# Changing an antibody against Tektin

The target is Tektin from *Caligus rogercresseyi*: MEENILALESTINSKRAPLATAQQKLQQRKSRPNIELVSDEVEVMLHRECENIIESINKLEGILLKSCNSHLALQRPSWRWKSKLR

The starting antibody Fv, numbered sequentially along each chain: VH: QVQLQESGPGLVKPSETLSLTCTVSGGSILGRYWSWIRQPPGKGLEWIGYILASGSPEYNPSLKSRVTISVDTSKKQFSLKLSSVTAADTAVYYCARSLTMIPPAAFDIWGQGTMVTVSS VL: QSALTQPASVSGSPGQSITISCTGTSSDIGGFHYVSWYQQHPGKAPKFMIYDVSKRASGVSNRFSGSKSGNTASLTISGLQAEDEADYYCSSYDFSMNVAFGGGTKLTVL

All structures and binding outcomes here are computed rather than measured.

## Heavy R32D/L52N, light M97E

Q: What happens to binding in this mutant?

A: Predicted binding falls sharply, and no reliable pose emerges. Originally, heavy R32 and L52 lie by target E9, and light M97 against target R16 and A17. Aspartate may repel E9, but the changes cannot be separated. The starting design remains the running best.

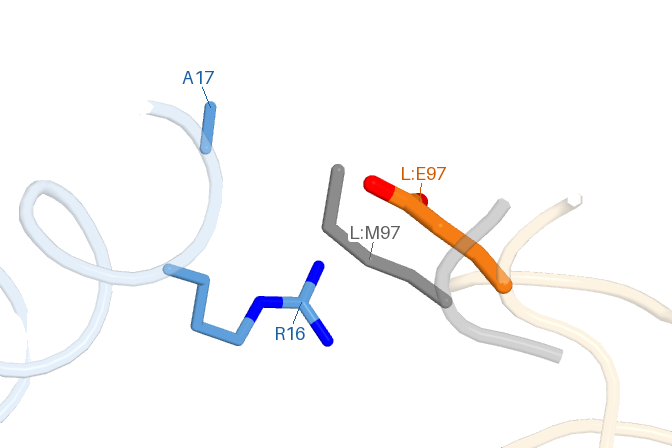
Light M97E overlaid on the earlier pose, with the old side chain gray, the new orange, and target R16 and A17 blue. Throughout, dashed lines are the polar contacts of just the one model drawn; the text goes by what most predictions agree on, which may be fewer bonds.

## Heavy R32K

Q: I only have budget for improvements. Does heavy R32K qualify?

A: It does: predicted binding rises, making this the running best. Lysine keeps the positive charge and, like arginine, only grazes target E9 and L65. The contacts don't explain the gain.

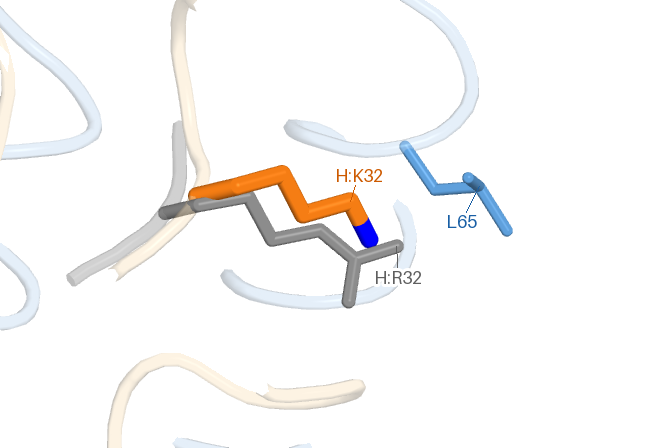
Heavy R32K beside target L65.

## Heavy M101L

Q: Would heavy M101L strengthen the grip?

A: No, modelled binding stays roughly level. In CDR-H3, leucine reproduces methionine's packing against target E9, I12 and L64 and its backbone hydrogen bonds to R16 and E61. Their similar size and greasiness probably make them interchangeable. Methionine stays.

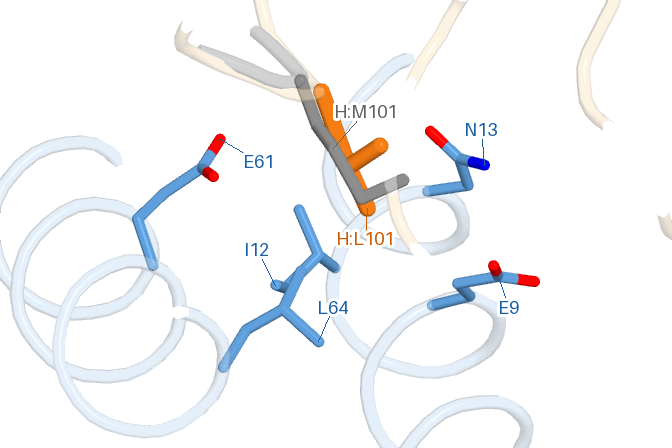
Heavy M101L among target E9, I12, E61 and L64.

## Light M97L

Q: What does light M97L do to binding?

A: It is predicted to drop steeply. Both side chains rest against target R16, and heavy E58 even gains a salt bridge to that arginine, so the contacts offer no explanation. Perhaps unbranched methionine fits better.

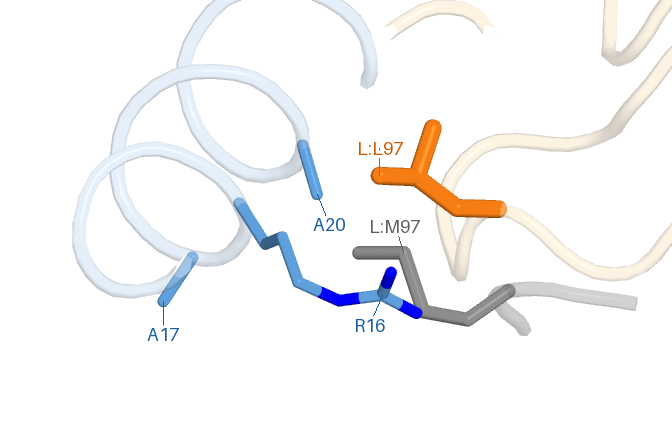
Light M97L near target R16, A17 and A20.

## Heavy M101Y

Q: Does heavy M101Y earn a place in my budget?

A: No, expected binding is far weaker, with no dependable pose. The space by target I12 and L64 accepts methionine or leucine but may be too tight for a rigid aromatic ring.

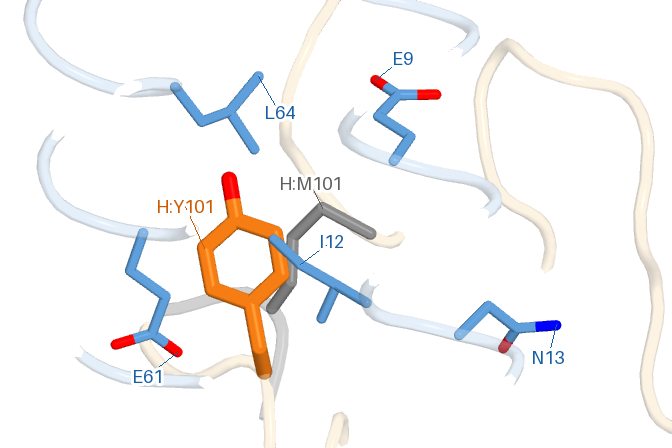
Heavy M101Y among target E9, I12, E61 and L64.

## Heavy G27P, light F32M/Y93L

Q: Would these changes tighten the hold?

A: No, the predicted hold is much weaker. Light F32 lies against target L19, A20 and Q23, whereas methionine only brushes Q23. Light Y93L removes a hydrogen bond to target R16. Either loss could outweigh heavy P27's closer contact with target L72.

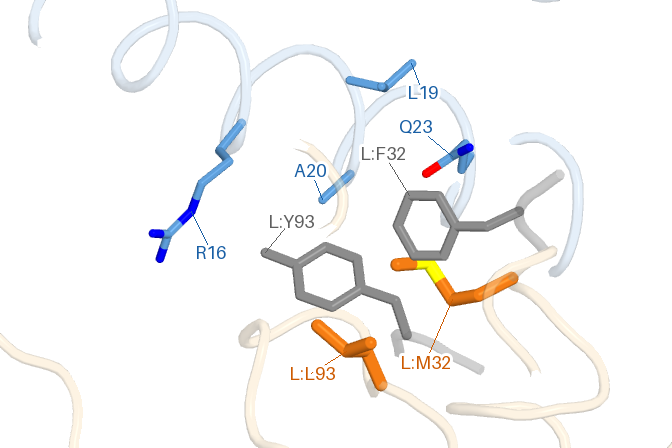
Light F32M/Y93L with target R16, L19, A20 and Q23.

## Heavy L30H/Y50Q, light G30N

Q: How does binding respond to this mutant?

A: It goes down in the prediction. Heavy H30 adds a hydrogen bond to target E2 and packing against I5. However, hydrogen bonds disappear between heavy Y50 and target R16, and between the light G30 backbone and target Q27, possibly a poor trade.

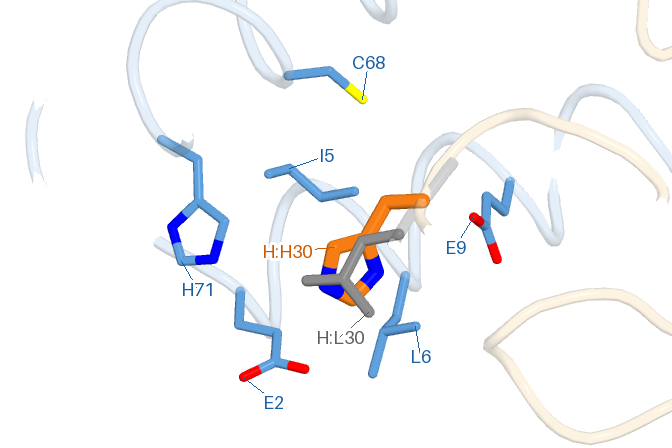
Heavy L30H near target E2, I5 and L6.

## Heavy E58N/I102Y/P103N

Q: Is this mutant worth paying for?

A: No, computed binding declines. The pose shifts, and heavy Y102 reaches target I54 and I57 while giving up isoleucine's contacts with I12, R16 and E61. Its bulk may be responsible, though heavy 58 and 103, neither steadily touching the target, could act indirectly.

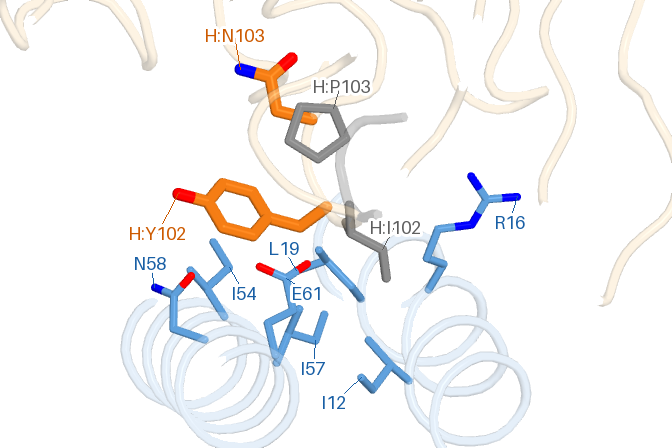
Heavy I102Y/P103N with target I12, R16, I54, I57 and E61.

## Heavy I102L/P103N, light F95Y

Q: Would this combination strengthen the grip?

A: Yes, predicted binding improves, and this becomes the running best. Heavy L102 nestles against hydrophobic target I54 and I57, its backbone hydrogen bond switching from E61 to R16. Heavy N103 skims target R16, and light Y95 adds target A20 to the ring's contacts with Q23 and Q24. The heavy A53 and S54 backbones also gain hydrogen bonds to target E9. No single change can take the credit.

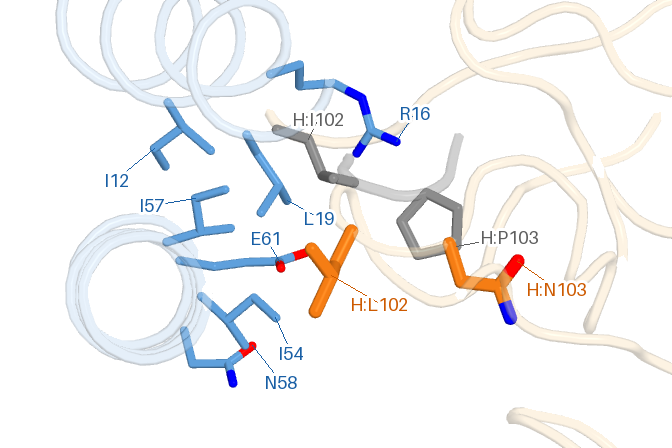
Heavy I102L/P103N with target R16, I54, I57 and E61.

## Heavy L30F/L102I, light G30I

Q: What happens to binding here?

A: It is expected to stay put, and the running best stands. Heavy F30 spreads beyond target I5 to E2 and L6, while heavy I102 keeps target I54 and I57 and adds L19. Backbone hydrogen bonds to target R16 and Q27 vanish, so gains and losses may cancel.

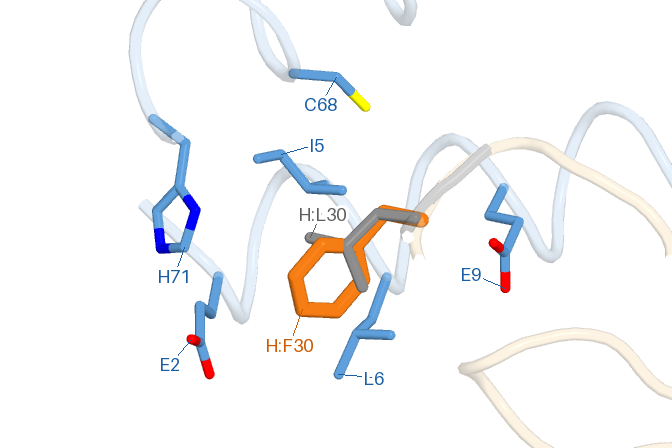
Heavy L30F near target E2, I5 and L6.

## Heavy T100H

Q: Does heavy T100H qualify for my budget?

A: It doesn't; modelled binding goes down. Threonine and histidine both just graze target E61, leaving the cause unclear, although light F32 slips off target Q27.

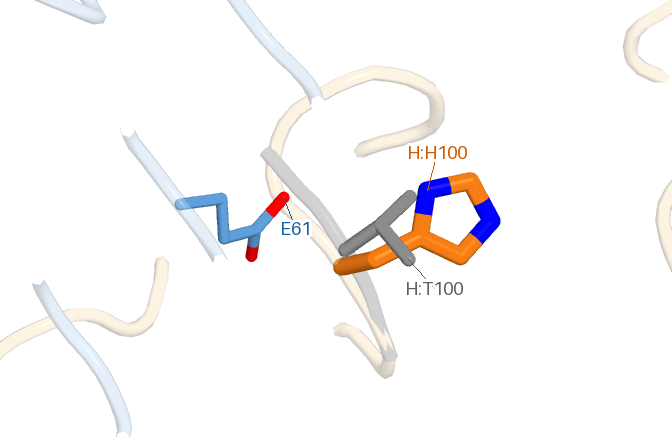
Heavy T100H beside target E61.

## Heavy G27F, light S26G/Y95I

Q: Would this mutant hold on more firmly?

A: No, the predicted grip weakens. Heavy F27 settles against target L65, but light G26 loses serine's packing with target Q27, and light I95 misses target Q23. Thinner coverage of these glutamines may contribute.

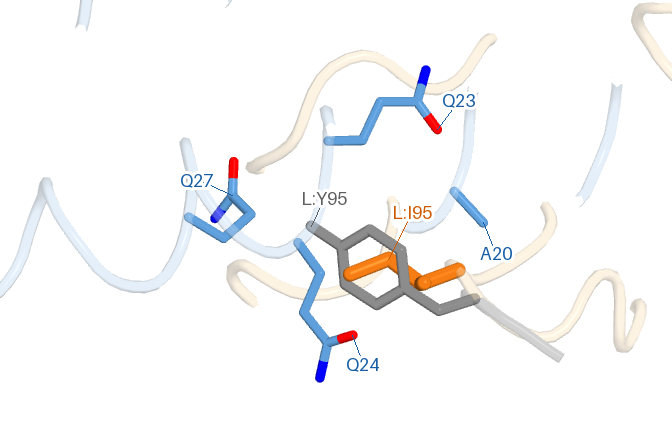
Light Y95I with target A20, Q23, Q24 and Q27.

## Heavy L52H

Q: Where does binding go with heavy L52H?

A: Far down, by prediction. Histidine keeps leucine's contacts with target E9 and N13 and adds hydrogen bonds to both. Yet heavy M101 leaves target N13, and heavy L102 leaves target I54. The new bonds may not repay the cost of burying a polar ring and disturbing CDR-H3.

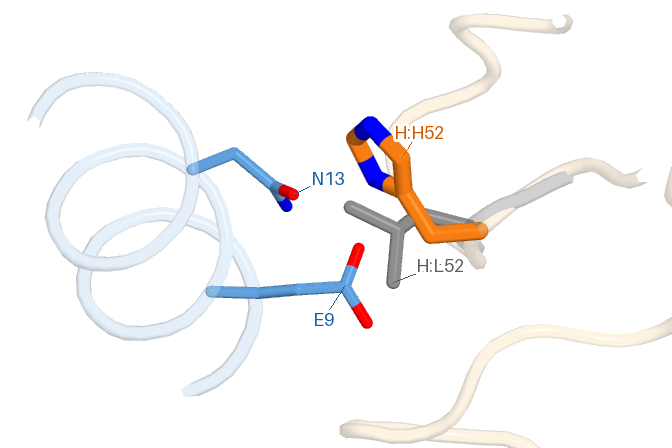
Heavy L52H with target E9 and N13.

## Light G31R

Q: Should I spend on light G31R?

A: No, predicted binding decreases. Glycine lies at the fringe of target Q23 and Q27. Arginine finds no lasting partner, and neighbouring light F32 loses target L26 and Q27, suggesting that the long side chain unsettles the loop.

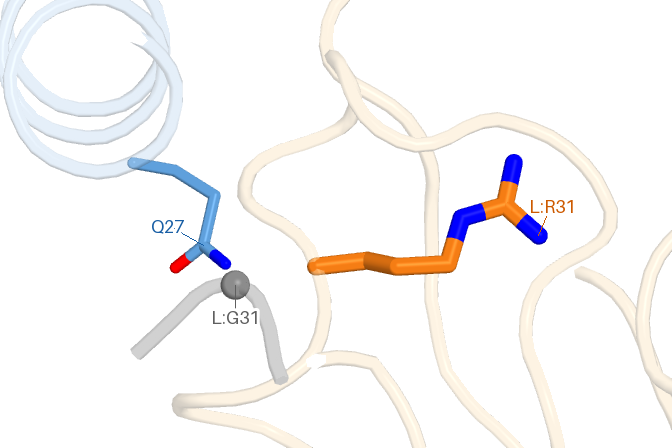
Light G31R near target Q27.

## Heavy G27Q/G31D, light G30S

Q: Would these changes improve the grip?

A: No, computed binding is far weaker. Heavy D31 keeps the backbone hydrogen bond to target E9 and gains contact with L64 and C68, but its negative charge may repel E9. Light S30 also loses the backbone bond to target Q27, and heavy Q27 drops glycine's faint contact with target L72, so the blame could be shared.

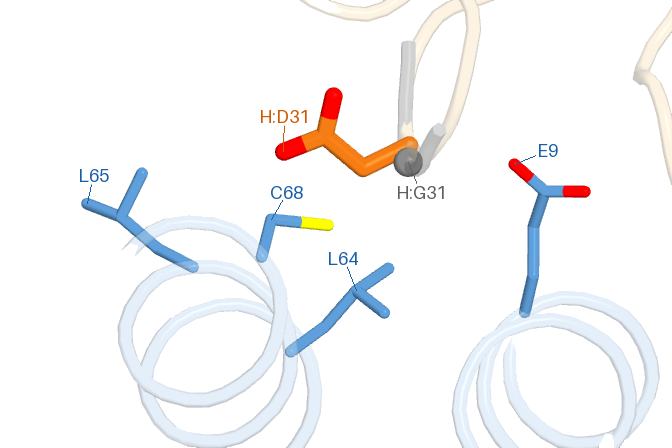
Heavy G31D among target E9, L64, L65 and C68.

## Heavy S54E

Q: What happens to binding with heavy S54E?

A: It is predicted to plunge, leaving no trustworthy pose. Serine sits against target L6 and hydrogen-bonds to E9 through both backbone and side chain. Glutamate probably crowds this spot and repels E9.

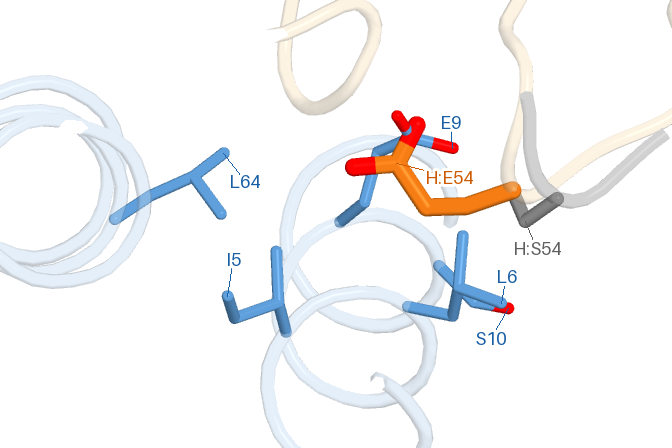
Heavy S54E overlaid on the earlier pose, near target L6, E9 and S10.

## The resulting design

The overall best carries heavy R32K/I102L/P103N and light F95Y. It is predicted to bind far better than the start, with a confidently modelled interface.

Its sequence: VH: QVQLQESGPGLVKPSETLSLTCTVSGGSILGKYWSWIRQPPGKGLEWIGYILASGSPEYNPSLKSRVTISVDTSKKQFSLKLSSVTAADTAVYYCARSLTMLNPAAFDIWGQGTMVTVSS VL: QSALTQPASVSGSPGQSITISCTGTSSDIGGFHYVSWYQQHPGKAPKFMIYDVSKRASGVSNRFSGSKSGNTASLTISGLQAEDEADYYCSSYDYSMNVAFGGGTKLTVL

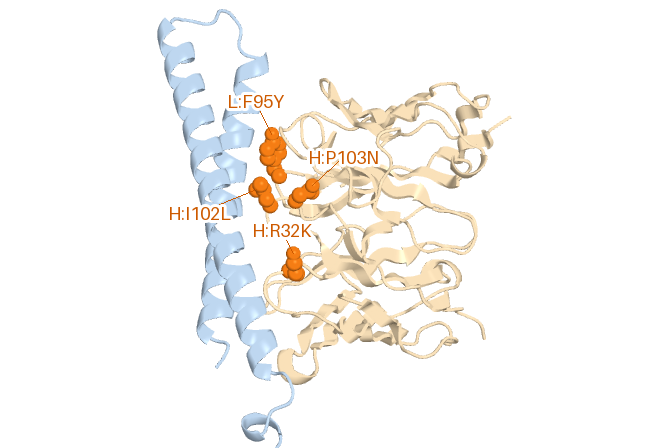
The final complex, with the target pale blue, the binder pale orange and the changed side chains as orange spheres.

## What this target wants

Around target E9 and N13, the predictions favor small residues at heavy G31, A53 and S54, whose backbones bond to E9, alongside nonpolar heavy L52 and hydrogen-bonding heavy Y33. They prefer lysine to arginine at heavy 32.

In CDR-H3, they favor medium-sized hydrophobic side chains: methionine or leucine at heavy 101 against target I12, and leucine or possibly isoleucine at heavy 102 against target I54 and I57. On the light chain, they favor M97 against target R16 and, judging only from combined changes, aromatic rings at light 32 and 95 along target A20 to Q27.

The predictions argue against acidic residues near target E9, rings at heavy 52, 100 or 101, leucine at light 97 and arginine at light 31.